Scientist: The target is an ester cyclase from the Terrabacteria group: MAGEGNVATVERSIELINRGEVEAAVDVLFARDAVDHDPAPGQGPGRPGFLAFFQGLTTGFPDLRMRPRLVTANEDHVSVAFTVSGTHTGPFLDAPPTGRAFRVSGVEVFRFADGRVAERWGLTDDMGILVQLGLVDPPH

The starting design is an 89-residue minibinder: MSEELRRLLARGLAQFARFLIALREMPFSDEEIRAVVEAAFEAYGISPDDEDYERRVKEFVREVLEVGERRLGFRFSPRERRVLEELAR

How does it sit on the target?

Colleague: Every contact and outcome here comes from predicted structures, with nothing measured. The binder's first helix runs from target M127 across strand residues V107, V109, W121 and L123. The following loop meets target N74 and H77, and the second helix reaches target T72, R69 and D125.

Scientist: What does the binder mutation F19N do?

Colleague: F19, in the first helix, lies against target V107, V109, W121 and L123. With asparagine, computed binding drops sharply. The binder can no longer be placed reliably, probably because a small polar amide covers this hydrophobic patch poorly.

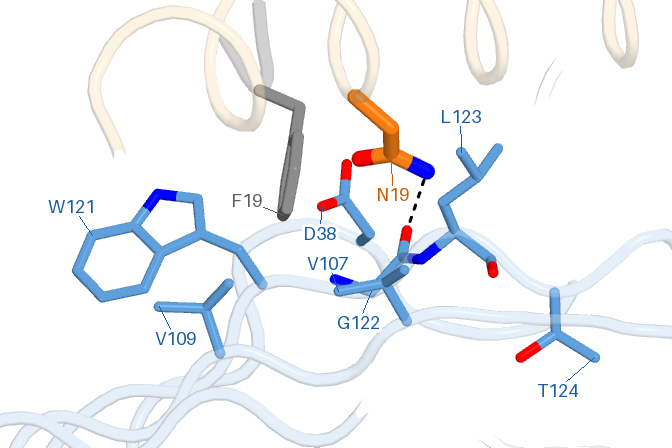
F19N near target V107, V109, W121 and L123, with the old side chain gray, the new one orange and target residues blue. Each close-up shows one of several predicted models, with close polar atoms joined by dashes; the discussion ignores those that don't recur across predictions.

Scientist: And Q15A+M26F+E42Y?

Colleague: Binder Q15 touches target D38, the loop's M26 meets target H77, V109 and W121, and E42 forms a salt bridge with target R69. The calculation disfavors the combination, and its placement is uncertain. Losing the charge pair or crowding the loop could be responsible, but the effects cannot be separated.

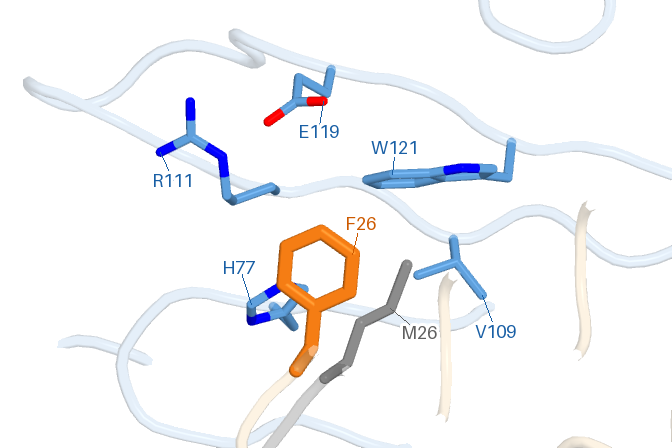
M26F near target H77, V109 and W121.

Scientist: What about M26Y alone, at that contact with target H77, V109 and W121?

Colleague: The modelled interaction gets much weaker, with no dependable docking. A rigid ring may not fit where flexible methionine does. The starting design remains the baseline.

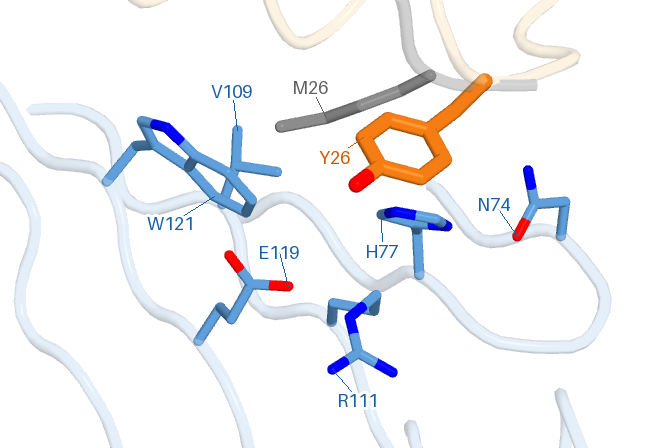
M26Y near target N74, H77, V109 and W121.

Scientist: How does E80Q fare?

Colleague: E80, in the binder's fourth helix, has no consistent contact with the target. Computed binding goes up, and this becomes the baseline. Glutamine removes a negative charge but finds no regular partner either, so contacts don't explain the gain.

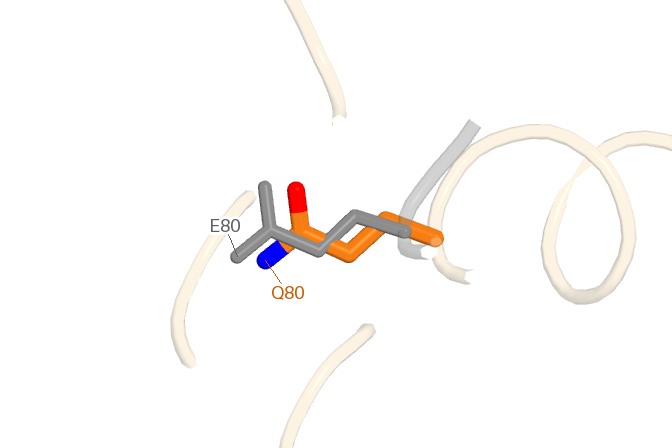
E80Q, with no target residue close enough to draw.

Scientist: What happens with F19S?

Colleague: In this baseline, the ring covers target V107, V109, W121, G122 and L123. Serine is strongly disfavored, leaving the binder without a reliable position. As with asparagine, the likely problem is a small polar group facing a nonpolar surface.

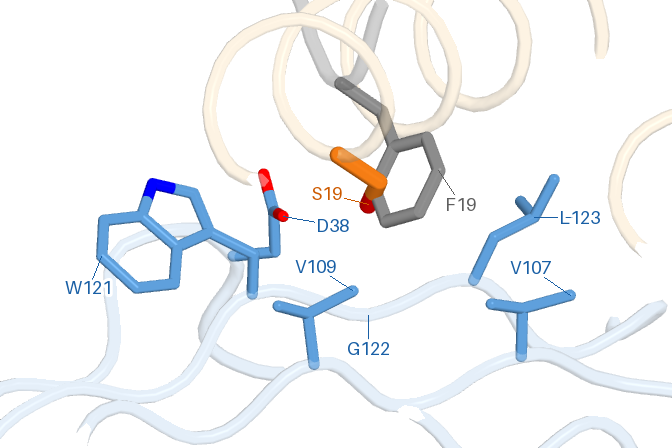
F19S near target V107, V109, W121 and L123.

Scientist: And V36I, in the second helix?

Colleague: The valine only grazes target S79 and V107. Isoleucine strengthens the modelled interaction and is carried forward. It rests against target S79, suggesting that its extra carbon fills a small gap.

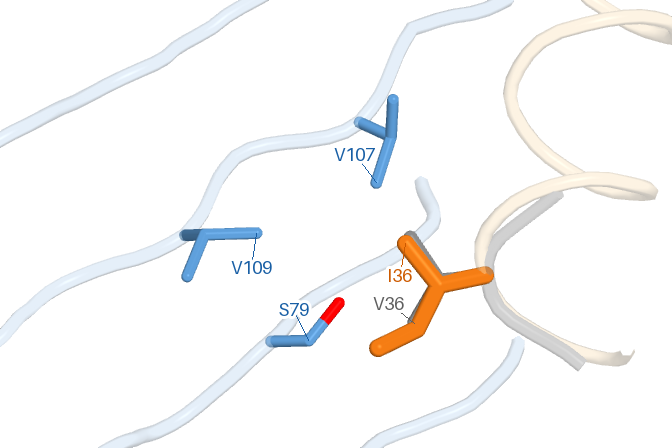
V36I near target S79, V107 and V109.

Scientist: What does F19L+M26A+E63A give?

Colleague: Binder F19 and M26 share target V109 and W121, among their other contacts, while E63 in the third helix has no lasting partner. Computed binding is about unchanged, so the baseline stays. L19 retains target V107 and V109, and A26 only target H77. Meanwhile, binder R18 gains a hydrogen bond to the backbone of target H37, which may help offset the lost packing.

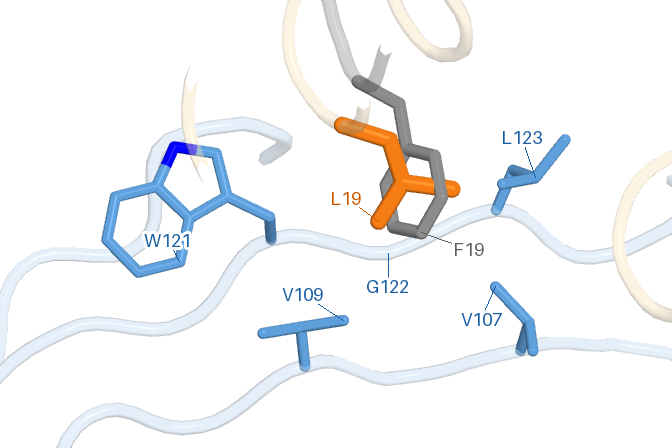
F19L near target V107, V109 and W121.

Scientist: And L5A+F19L+D30E?

Colleague: L5, early in the first helix, touches target M127 and P139. F19 covers the hydrophobic strand patch, and D30 in the second helix has no regular contact. This design is favored by the calculation and becomes the baseline.

Binder A5 now meets target M127, P138 and P139, L19 touches target V109 and W121, and E30 stays unengaged. Binder R6 and R11 gain hydrogen bonds to the backbones of target P139 and P39, respectively. A smaller residue at 5 may let the target's tail settle closer, though this design alone cannot assign the credit.

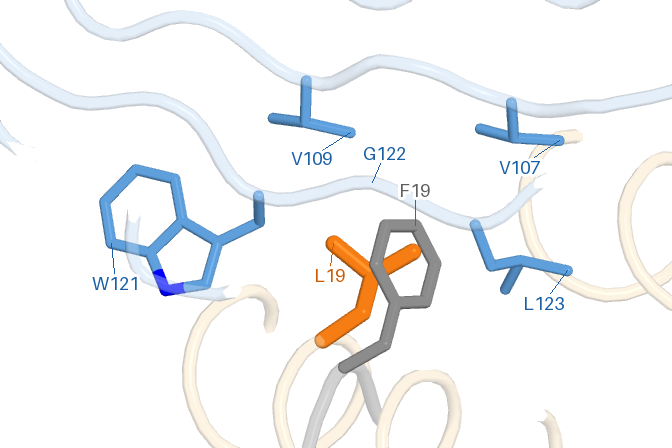
F19L beside target V109, W121 and L123.

Scientist: What about L8E?

Colleague: L8, also in the first helix, leans on target M127. The modelled interaction holds about level, and the mutation isn't kept. E8 touches target M127 and L130 but lies near the like charge of target D126, so added contact and repulsion may roughly cancel.

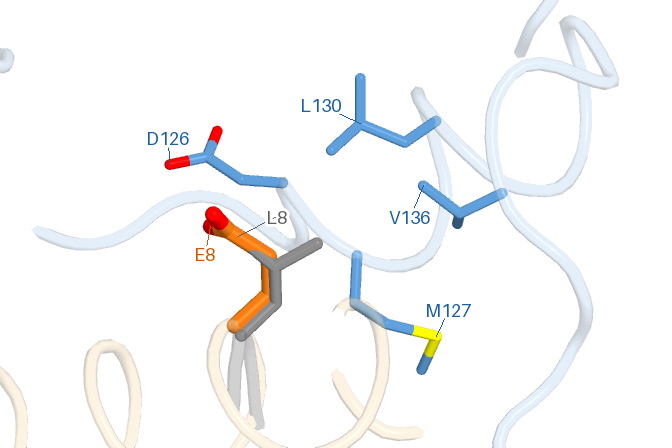
L8E near target D126, M127 and L130.

Scientist: How does I46V compare?

Colleague: I46 sits in a binder loop without a persistent target contact. Computed binding goes down. Valine has no such contact either, but binder A5 loses target P138 and R6 loses its bond to target P139. The effect is presumably indirect, perhaps through the binder's own packing.

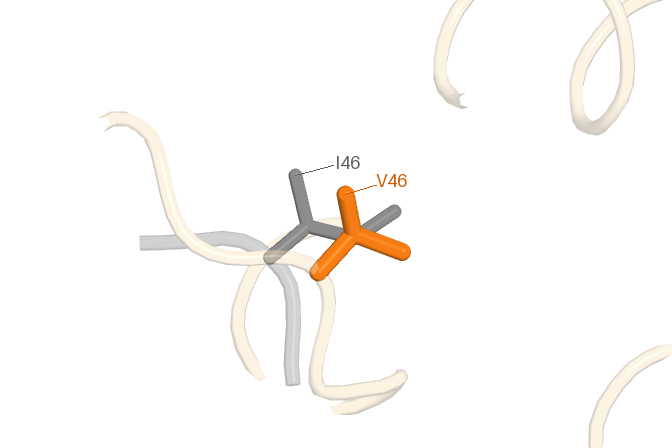
I46V, with the old binder laid onto the new pose and no target residue close enough to draw.

Scientist: And A22L?

Colleague: A22, in the first helix, sits against target W121. The calculation heavily disfavors leucine. It still touches that tryptophan, but binder E4, A5 and L9 lose target V136, P138 and M127, respectively. Extra bulk in a tight space may shift the whole helix.

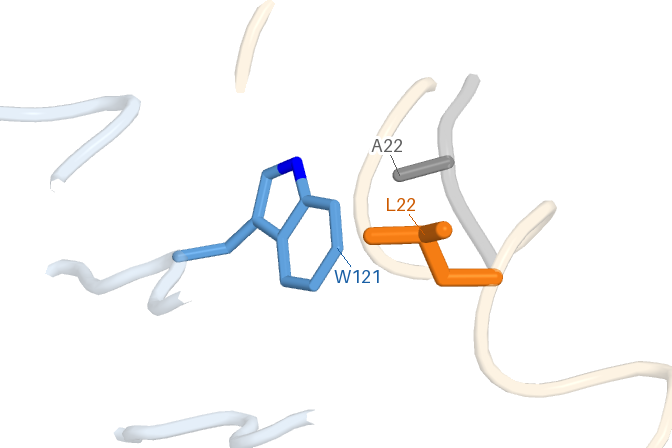
A22L beside target W121.

Scientist: What if A5L+L19F+I36V restores those starting residues?

Colleague: Binder A5 touches target M127, P138 and P139, L19 meets target V109 and W121, and I36 meets target S79. Computed binding falls steeply. F19 covers more of the strands, but L5 keeps only target M127, V36 makes just glancing contact, and R6 loses its bond to target P139. Wider coverage at the center apparently doesn't make up for the losses around it.

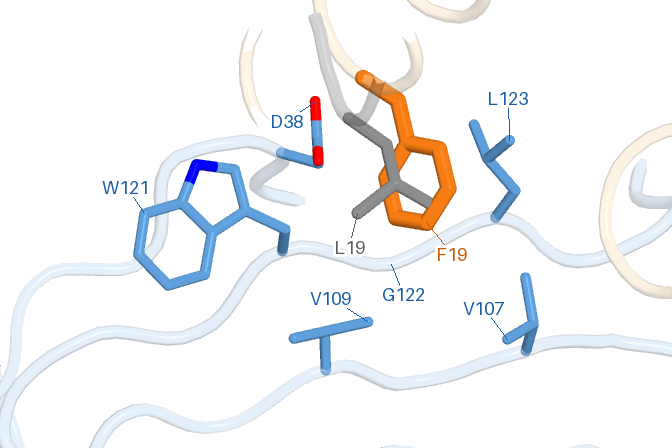
L19F near target V107, V109, W121 and L123.

Scientist: What about Q15L+M26Y+P27D?

Colleague: Binder Q15 touches target D38, and M26 meets target H77, V109 and W121. P27 also touches that histidine and hydrogen-bonds through its backbone to target N74. The modelled interaction becomes far weaker, with no trustworthy placement. M26Y was strongly disfavored alone and may be enough to explain this, so the other mutations can't be judged.

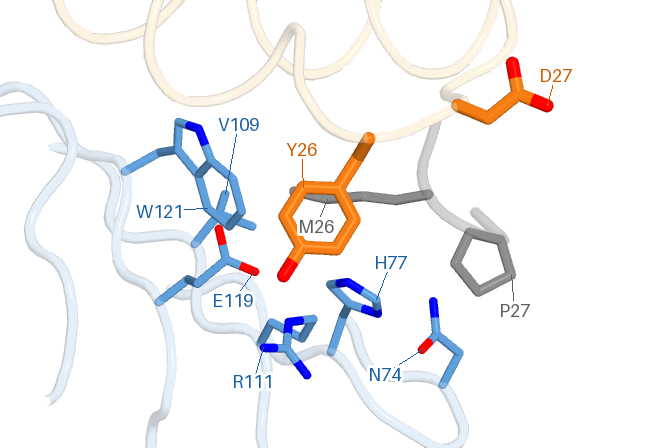
M26Y+P27D near target N74, H77 and W121, with the variant laid onto the earlier design's pose.

Scientist: And P27E alone, replacing that proline against target N74 and H77?

Colleague: Computed binding hardly moves, and the baseline keeps proline. E27 gives up target H77 but preserves the bond to target N74, and binder M26 adds another to it. These bonds use the binder's backbone, which probably explains the tolerance.

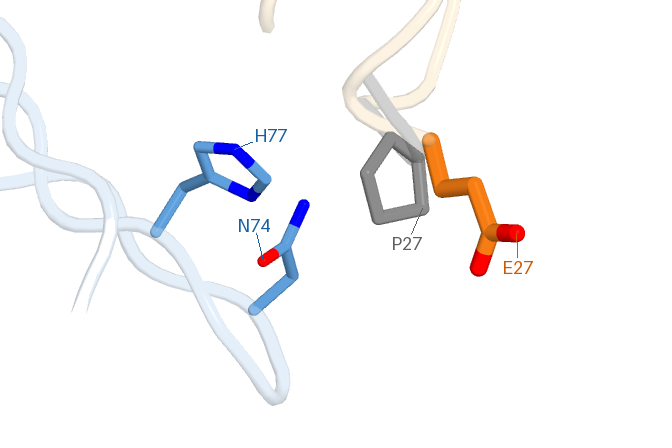
P27E near target N74 and H77.

Scientist: How does L19F+M26A+E38R do?

Colleague: Binder L19 and M26 both touch target V109 and W121, with M26 also reaching target H77. E38, in the second helix, has no stable partner. The design is strongly disfavored. F19 adds target V107 and L123, A26 keeps only the histidine, and R38 stays unengaged. Binder A43 gains contacts while E4 and A5 lose some, suggesting a shifted pose, but no single mutation can be blamed.

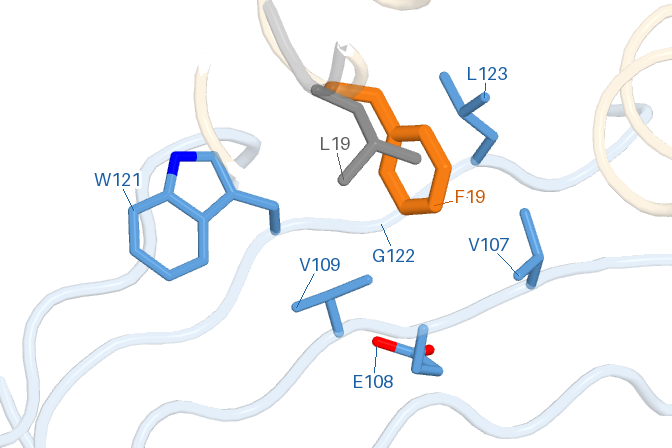
L19F beside target V107, V109, W121 and L123.

Scientist: What does A5L do by itself, where alanine meets target M127, P138 and P139?

Colleague: The modelled interaction weakens. Leucine trades target P138 for V136, while binder R6 and L9 both lose target P139. This isolates a preference for alanine over leucine, probably because it leaves its neighbors room to reach the tail.

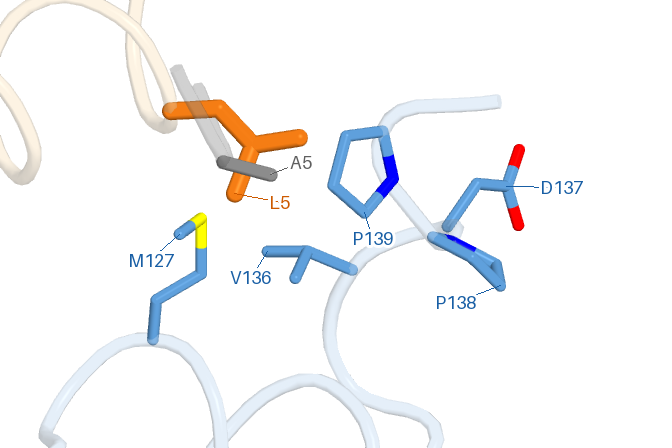
A5L near target M127, V136, P138 and P139.

Scientist: And Y44L?

Colleague: Y44, in the second helix, rests on target L123. The calculation has no clear preference, so tyrosine stays. Leucine keeps that contact, suggesting the ring is dispensable. Binder A5 loses target M127, P138 and P139, but new contacts from binder Q15, A39 and A43 to the target's strands may compensate.

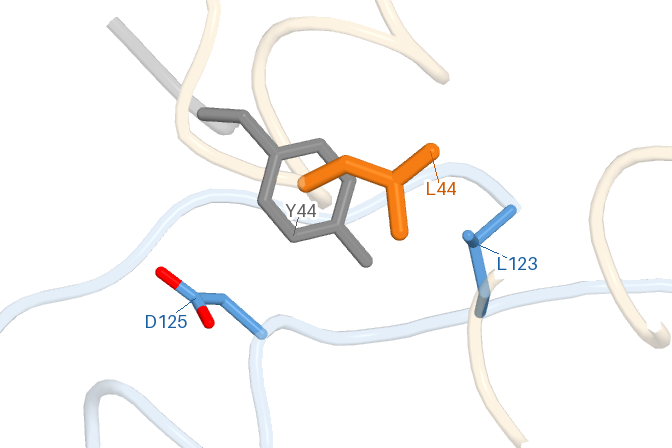
Y44L near target L123 and D125.

Scientist: What about A22M, at the alanine facing target W121?

Colleague: Computed binding decreases. Methionine still touches the tryptophan, but binder R11 loses its salt bridge with target D126. Bulk again seems to be the problem, with a flexible, unbranched chain perhaps easier to accommodate than leucine.

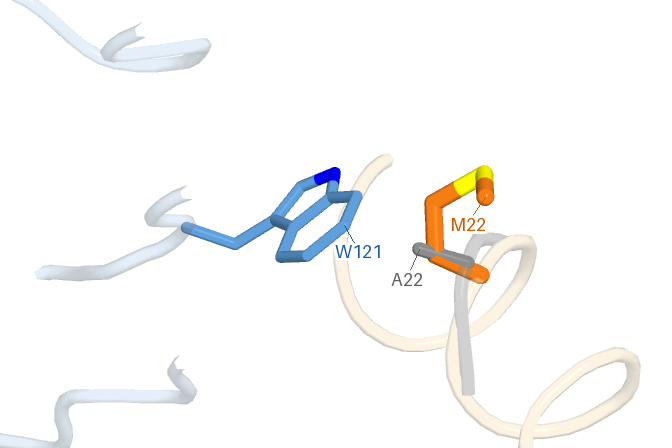
A22M beside target W121.

Scientist: And I36V alone, shortening the side chain against target S79?

Colleague: It is disfavored by the calculation. Valine only brushes target S79, V107 and V109, and binder A5 loses target P138. That agrees with the idea that isoleucine fills a gap.

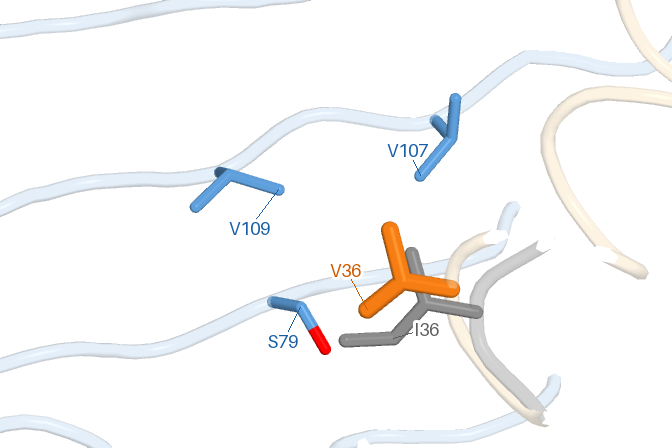
I36V near target S79, V107 and V109.

Scientist: Which design comes out best overall?

Colleague: The one carrying L5A+F19L+D30E+V36I+E80Q. Its computed binding is far above the start's, and its interface is predicted with confidence. Its sequence is: MSEEARRLLARGLAQFARLLIALREMPFSEEEIRAIVEAAFEAYGISPDDEDYERRVKEFVREVLEVGERRLGFRFSPRQRRVLEELAR

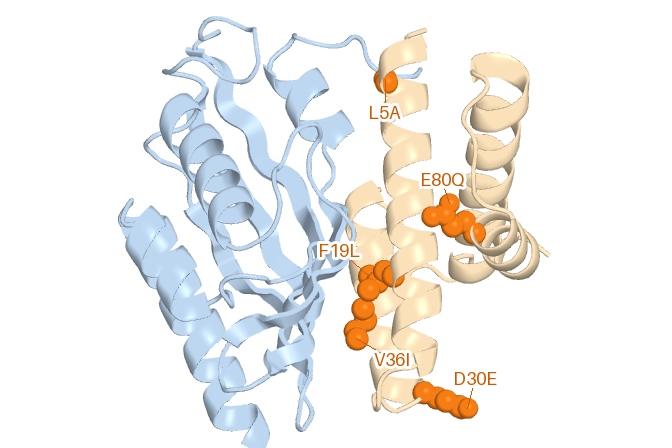
The final complex, with the target pale blue, the binder pale orange and side chains that differ from the start as orange spheres.

Scientist: So what does this target want from a binder?

Colleague: The predictions favor hydrophobic side chains of fitting size around target V109 and W121: leucine at binder position 19, where phenylalanine also docks, a small alanine at 22, and flexible methionine at 26, though alanine there is tolerated in one combination. They prefer isoleucine at 36 to reach target S79, and alanine at 5, beside R6 and L9, to meet the target's tail around P139.

At the rim, the model pairs binder R11, R18 and E42 with target D126, D38 and R69, respectively, although no single mutation tests those salt bridges. Binder positions 8, 27 and 44 each tolerate a substitution, and glutamine at 80 is favored for unclear reasons. The predictions argue against small polar residues at 19, bulk at 5 or 22, tyrosine and perhaps other rings at 26, and shortening isoleucine to valine at 36 or 46.